Target, a DUF4440 domain-containing protein from Pseudomonadota: MAVGAVHLPLLDHVLEALLHPSFREFGRSGAHYTRQEIVDSVSTQDVTAVIWSQDFAVEALAENLALLTYRSARVNEQGQLERHTNRASLWQRTDGGWKMRFHQGTATSGFEKQADSLSKKKLLPHYPRPERPIWPSTPK

Starting minibinder: MSSIERLLEFFRRNGFEVYRDEDGEYVVYDKRFDSVVLEIDPDDDYASLIAKVVAINRYVFSDR

The predicted pose of the binder on its target:
Amino acid sequence: MAVGAVHLPLLDHVLEALLHPSFREFGRSGAHYTRQEIVDSVSTQDVTAVIWSQDFAVEALAENLALLTYRSARVNEQGQLERHTNRASLWQRTDGGWKMRFHQGTATSGFEKQADSLSKKKLLPHYPRPERPIWPSTPK
Amino acid sequence: MSSIERLLEFFRRNGFEVYRDEDGEYVVYDKRFDSVVLEIDPDDDYASLIAKVVAINRYVFSDR
């Protein structure tokens, strides 16, 4: 019985912080997964696969709702990407912080692996915001 | 322990190197691929969303 990995420190705390109580997922295969099915699958896995993710973009749709998109792929033993997937997640702000409300993967064609997974440029909200006064800095 | 500190500890326990750069951001580095996988600005409201995805992508999404 190989369930020792399910007791990695902080894994249950990260999963609790990640998933909204009503979380659902459409996998890249088209299968529908409930929150409980995801939680159950993690508790029985000893996963050594590496998933590479890149091209992260966050768009604030509302004060309490954000759309996260990115691309992912499995990294094989030769360091090459396979099973390329477009990914989208809806995140909902709650009293307990941001929680993932919905996730979908969609199989896609290959893409080039970036040198780094995350771009160094900052992610900015997409929708317009009211102008706000800023405190001027000391003149130079 | 803060939410970001818990994520950083999760990375360390899963074979990533975590350090701070000269700009004060946390850098998560994967020695297996000689790659920076994440840079976390602790003041960025959305940084935790991306960090959570990267931290547990092999468990939550597991190539689904």

All structures and effects on binding described here were predicted by computation, not measured.

## Mutant 1

The Ser48Val, Asn57Asp, Asp63Asn mutant looked like an improvement in predicted binding. In a shifted pose, Asp57, on the binder's second helix, traded packing against target Ile51 for contact with Tyr70 and a hydrogen bond to Ser53. Loop residue Asn63 gave up salt bridges to target Arg74 and Arg83 and hydrogen-bonded to Gln45, while Val48 made no stable contact. No one mutation could be credited, and all three were carried forward in the current lead.

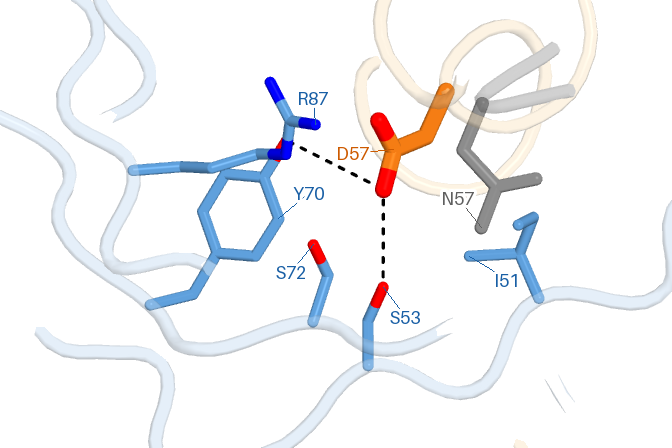
Asn57Asp near target Ser53 and Tyr70, with the old side chain gray, the new one orange and target residues blue. Each close-up shows one of several predicted models, with close polar atoms joined by dashes; some don't hold up in repeat predictions, and the text doesn't count them.

## Mutant 2

Predicted affinity for the Tyr19Glu, Val53Phe, Asp57Phe variant fell sharply. Glu19, in the first strand, had no stable contact. Both phenylalanines reached target Trp91 and Met100, but the hydrogen bond to target Ser53 disappeared and the binder's Ile50, Lys52 and Arg58 lost packing. Two large rings may have displaced the helix despite suiting the hydrophobic surface.

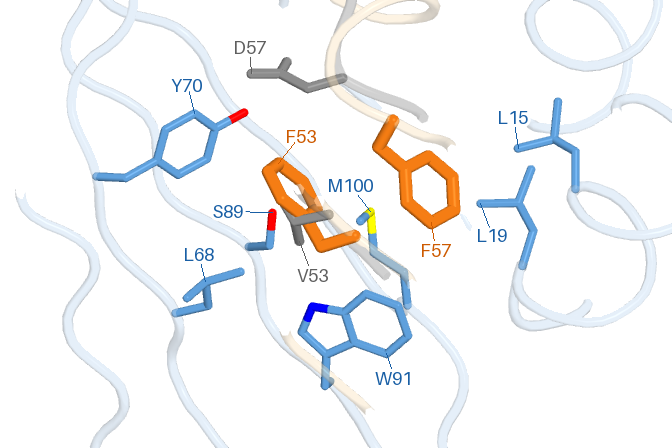
Val53Phe and Asp57Phe among target Leu68, Tyr70, Trp91 and Met100.

## Mutant 3

With Ser35Leu, Arg58Tyr and Tyr59Trp, the modelled complex seemed more loosely bound. Leu35, in the third strand, gained packing against target Trp52. On the second helix, however, Tyr58 only grazed target Ile51, where arginine had packed, and Trp59 kept target Val47 but lost Val6 and Leu11.

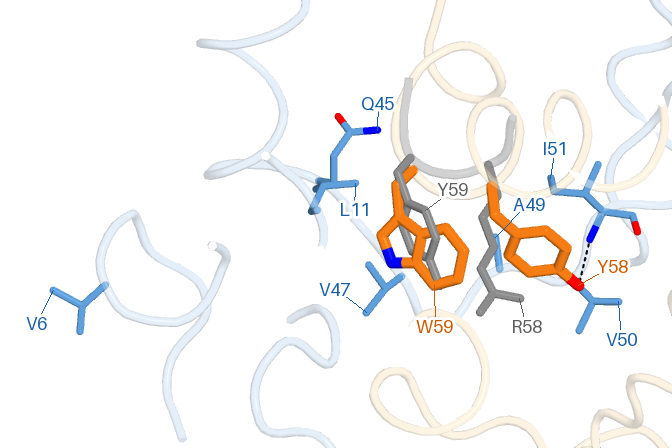
Tyr59Trp and Arg58Tyr near target Leu11, Val47 and Ile51.

## Mutant 4

Phe10Leu, Leu49Phe, Ile56Lys and Phe61Tyr in the binder greatly weakened predicted binding. No reliable pose emerged, so the new contacts were unknown. All four original residues had packed against hydrophobic target side chains. Placing a charged lysine where Ile56 had met target Leu15 and Leu18 was one plausible cost.

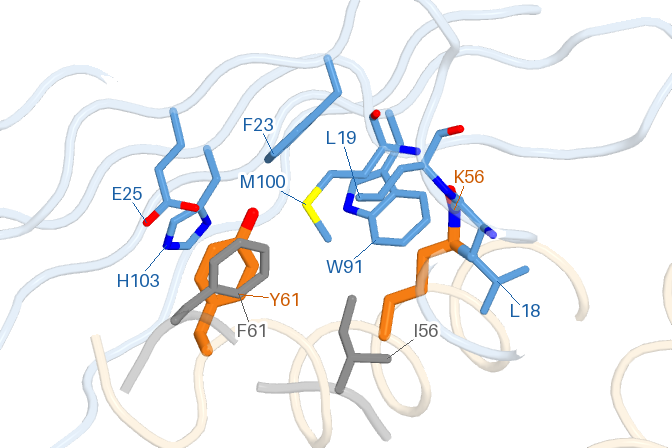
Phe61Tyr and Ile56Lys with target Leu18, Phe23, Met100 and His103.

## Mutant 5

The Arg58Phe mutant looked like a large step backward in the predictions. Arginine had packed against target Ile51, whereas phenylalanine hardly reached it and the pose moved. As with tyrosine earlier, a rigid ring appeared to fit this site less well than a long, flexible chain.

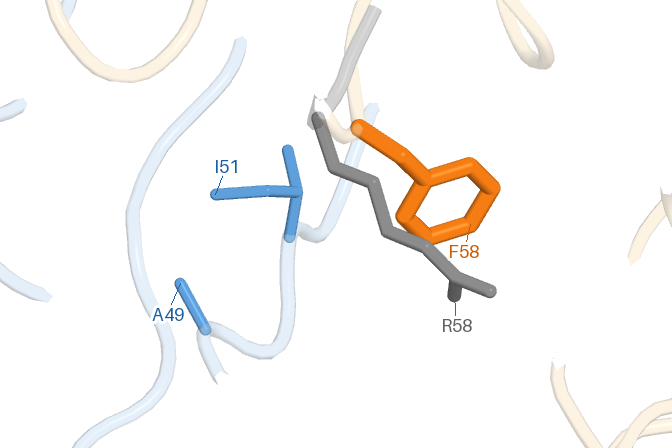
Arg58Phe beside target Ala49 and Ile51.

## Mutant 6

Predicted affinity dropped steeply for the Phe10Met, Asp34Gln, Phe61Asn variant. Phe61 had rested against target Phe23, Glu25, Met100 and His103, but the small, polar asparagine touched only Arg87. On the first helix, Met10 kept target Val14 and lost Leu10 and Leu11. Position 34 made no stable contact either way, so lost aromatic packing was the likelier cause.

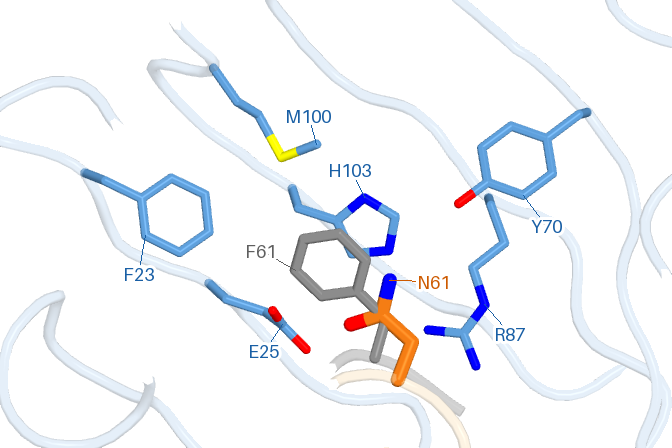
Phe61Asn near target Phe23, Arg87, Met100 and His103.

## Mutant 7

With Tyr59Arg, Phe61Trp and Arg64Tyr, the predicted complex was much more loosely bound. Trp61 preserved the phenylalanine's contacts and added a hydrogen bond to target His103. However, Arg59 lost target Val6 and Val47, and the terminal Tyr64 lost contact with target Glu25 and backbone hydrogen bonds to Arg28 and Ser29. These losses may have outweighed any gain.

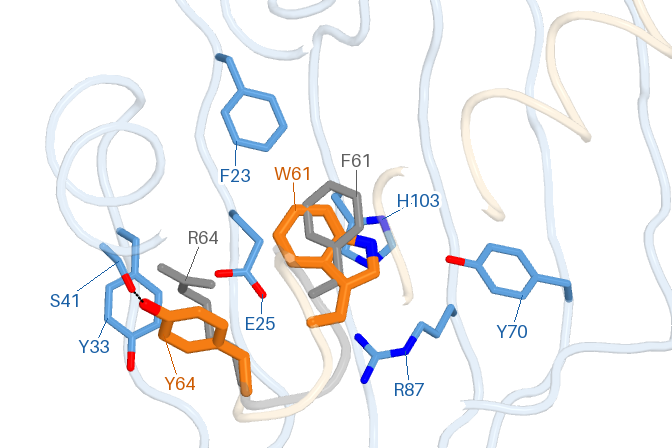
Arg64Tyr and Phe61Trp near target Phe23, Glu25, Tyr33 and His103.

## Mutant 8

Ser35Glu in the binder left predicted binding essentially unchanged. Serine had only brushed target Asp116, while the longer, acidic glutamate formed a salt bridge with Lys113 and packed against Ala115. Small packing losses at the binder's Asp57 and Phe61 may have offset this, and the mutation was not retained at this stage.

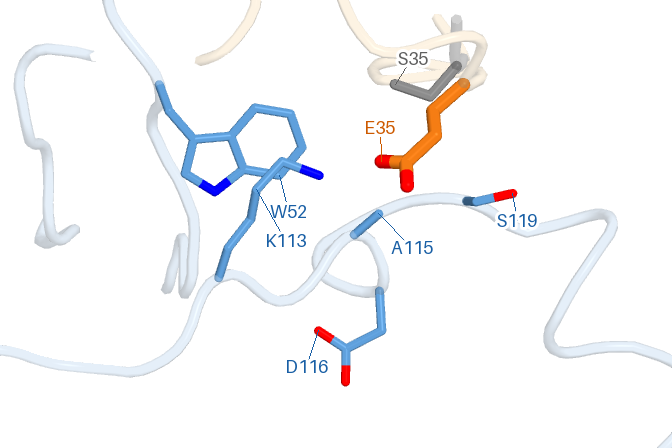
Ser35Glu near target Lys113, Ala115 and Asp116.

## Mutant 9

The Ser35Asp, Tyr46Ser, Asp57Asn mutant looked like a setback for predicted binding. Asp35 touched target Leu123 without forming a salt bridge, Ser46 still met Val58, and Asn57 hydrogen-bonded to Ser53 and Tyr70. These contacts did not explain the decline, although the shifted pose cost the binder's Arg58 its packing against target Ile51.

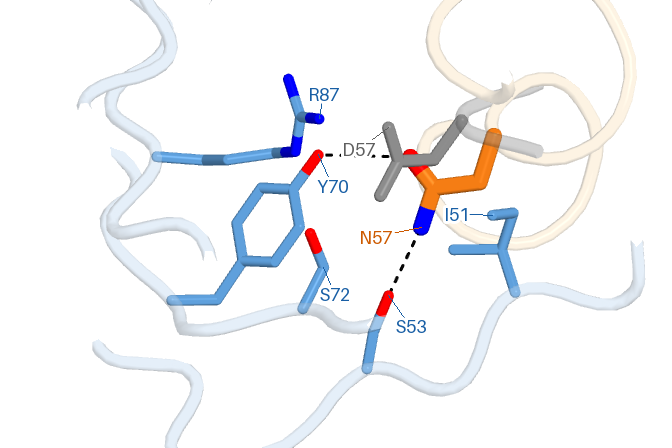
Asp57Asn near target Ser53, Tyr70 and Arg87.

## Mutant 10

Predicted affinity for the Val37Trp variant went down. This third-strand position had made no stable contact, and tryptophan merely skimmed target Ile51. The pose shifted and the binder's Asp57 gained a salt bridge to target Arg87, so the contacts offered no clear reason for the loss.

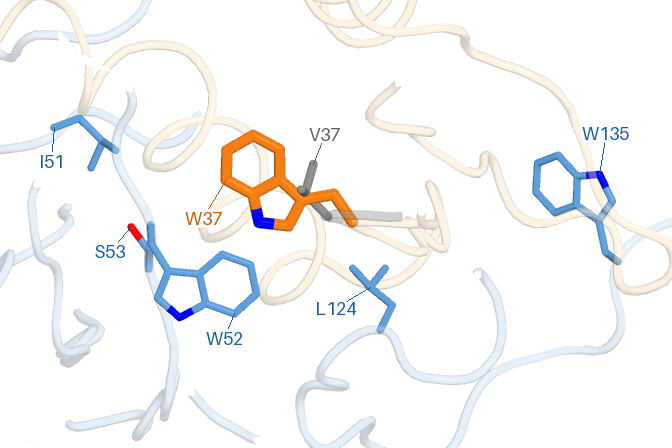
Val37Trp near target Ile51 and Trp52.

## Mutant 11

With Ser35Gln, Tyr59Thr and Arg64Gln, the complex seemed less tightly bound in the model. Gln35 packed against target Trp52, but Thr59 was apparently too short to cover target Val6, Leu11 and Val47 as tyrosine had. Gln64 gained a hydrogen bond to target Tyr33 while losing Ser29, Ile38 and Ser41.

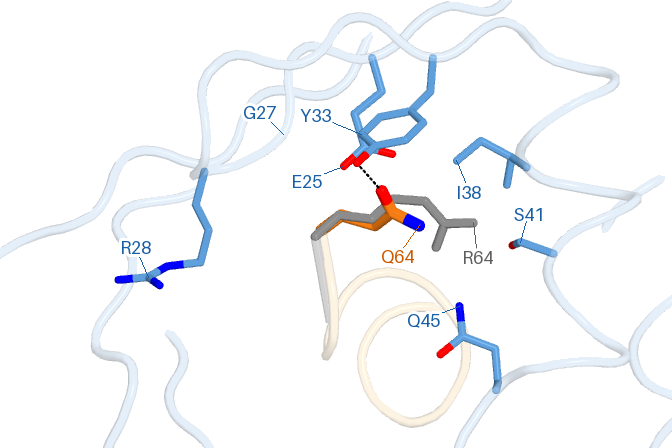
Arg64Gln near target Glu25, Tyr33, Ile38 and Ser41.

## Mutant 12

Tyr46Val in the binder weakened predicted binding. Both residues packed against target Val58 from the start of the second helix. With valine, however, the pose moved, and hydrogen bonds from the binder's Asp45 to target Trp98 and from Asp57 to target Ser53 were lost. The larger tyrosine may have helped seat the helix.

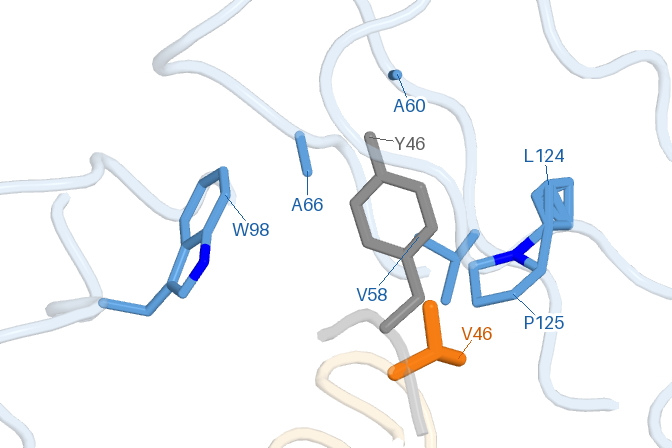
Tyr46Val near target Val58, Ala66 and Trp98.

## Mutant 13

The Val36Arg, Glu39Asn, Ile50Arg, Val54Ile mutant looked much poorer in predicted binding. In the third strand, neutral Asn39 lost the salt bridge to target Arg132, and Arg36 moved from target Pro130 and Arg132 to Tyr127. Arg50 and Ile54 both kept target Phe56, but Arg50 lost Val58. Placing a charge on this hydrophobic patch probably contributed.

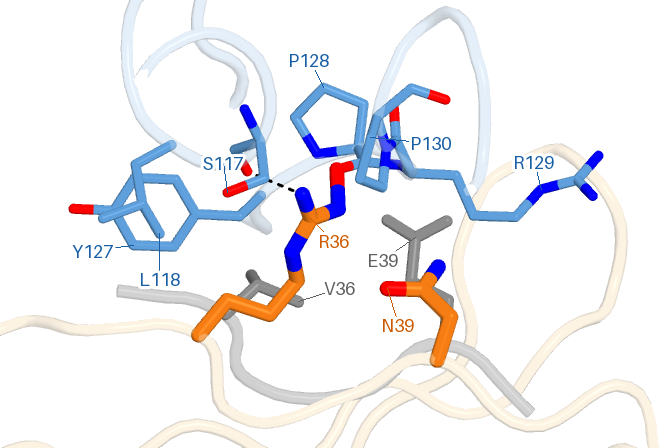
Val36Arg and Glu39Asn near target Tyr127 and Pro130, with the old binder laid onto the new pose.

## Mutant 14

Predicted affinity for the Lys52Ala variant rose sharply. Lysine, midway along the second helix, had lain against target Leu18 and Trp91. Alanine kept Trp91, and in the shifted pose the binder's first helix gained packing, with Leu7 against target Val14 and Leu18. Removing a long, charged side chain from hydrophobic surroundings probably let the surfaces fit better, even though some other contacts were lost. This mutant became the current lead.

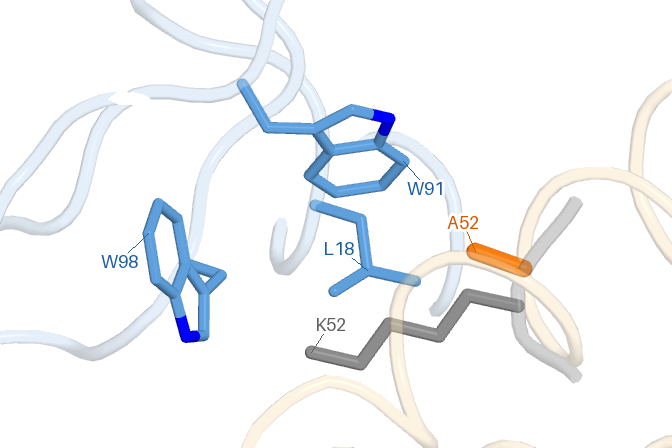
Lys52Ala near target Leu18, Trp91 and Trp98.

## Mutant 15

With Ser3Gln, Ser35Glu, Ala55Leu and Ile56Leu, the modelled complex seemed more tightly bound. Gln3, on the first helix, hydrogen-bonded to the backbone of target Trp98, and Glu35 again paired with Lys113. Leu55 reached target Val14 where alanine had made no stable contact, and Leu56 kept Leu15 while trading Val14 for Leu18. The leucines plausibly suited this nonpolar target helix, but their contribution was not isolated. All four mutations joined the current lead.

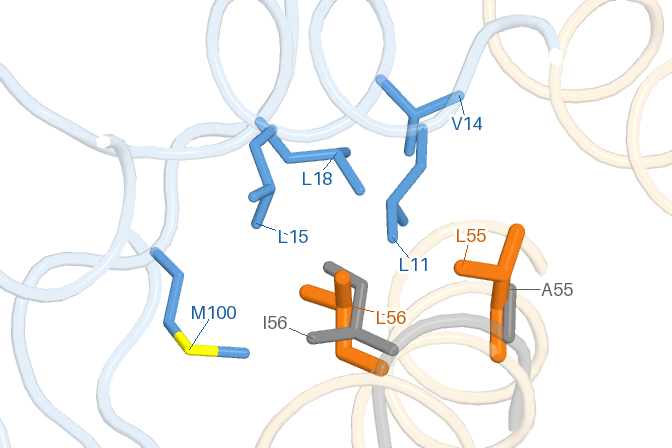
Ile56Leu and Ala55Leu near target Val14, Leu15 and Leu18.

## Mutant 16

Leu38Pro, Glu39Phe and Tyr46His in the binder markedly weakened predicted binding. His46 kept target Val58 and Trp98 but lost Ala66 and Pro128, and Phe39 made no stable contact. Pro38 gained target Phe56 and Trp135, yet proline lacks a backbone hydrogen-bond donor and may have disturbed the third strand.

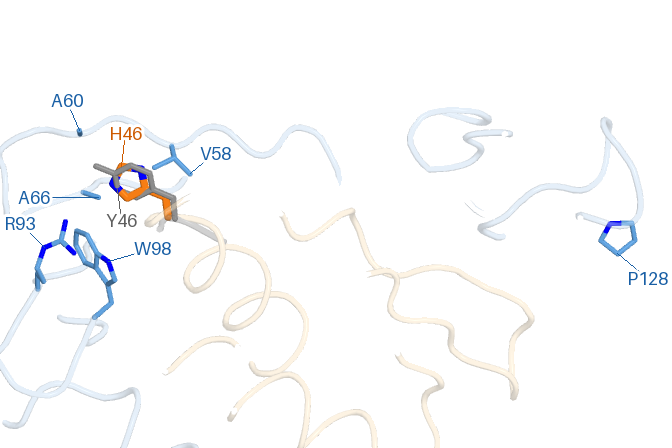
Tyr46His near target Val58, Ala66, Trp98 and Pro128.

## Mutant 17

The Leu7Met, Asp44Glu, Val48Tyr, Ser62Thr mutant looked like a major step backward in predicted binding. Met7 and Tyr48 both gained packing against target Leu18, and Glu44 grazed Lys122. Thr62 kept target Ile51 but lost a backbone hydrogen bond to Arg83. The binder's Asp45, Leu49 and Leu55 also lost contacts as the pose shifted, perhaps through crowding near target Leu18.

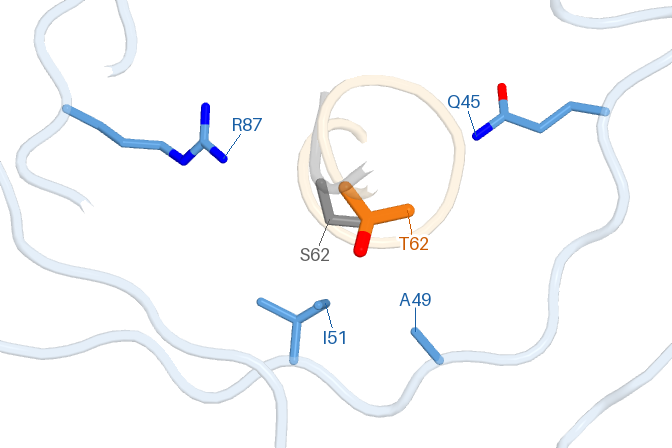
Ser62Thr near target Ala49, Ile51 and Arg87.

## Final design

Mutant 15 was the best design, with a confidently modelled interface and much stronger predicted binding than the start. It carried Ser3Gln, Ser35Glu, Ser48Val, Lys52Ala, Ala55Leu, Ile56Leu, Asn57Asp and Asp63Asn.

Final sequence: MSQIERLLEFFRRNGFEVYRDEDGEYVVYDKRFDEVVLEIDPDDDYAVLIAAVVLLDRYVFSNR

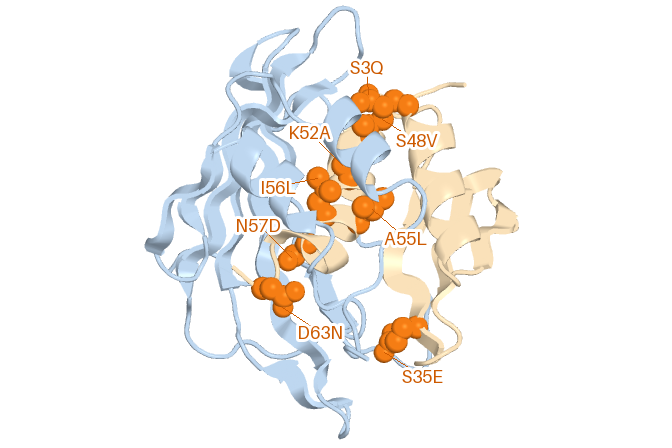
The whole final complex, with the target pale blue, the binder pale orange and side chains that differ from the start as orange spheres.

The predictions favored a largely hydrophobic second helix as the core of the interface. Alanine suited binder position 52, against target Leu18 and Trp91, and aliphatic residues at 49, 50 and 53 to 56 covered target Val14, Leu15, Leu18, Phe56 and Leu68. The binder's aromatic Phe10, Tyr46, Tyr59 and Phe61 flanked this core. Every mutant replacing one of them fared worse, although only position 46 was tested alone.

Among polar binder residues, the predictions favored Asp57 by target Tyr70, Ser72 and Arg87, the flexible Arg58 against target Ile51, and Arg64 by target Glu25. The salt bridge from binder Glu35 to target Lys113 was tolerated but brought no gain alone. They disfavored lysine at 52, a ring at 58 and tryptophan at 37 and, less certainly, positive charge at 50 or 56, paired phenylalanines at 53 and 57, and proline in the third strand.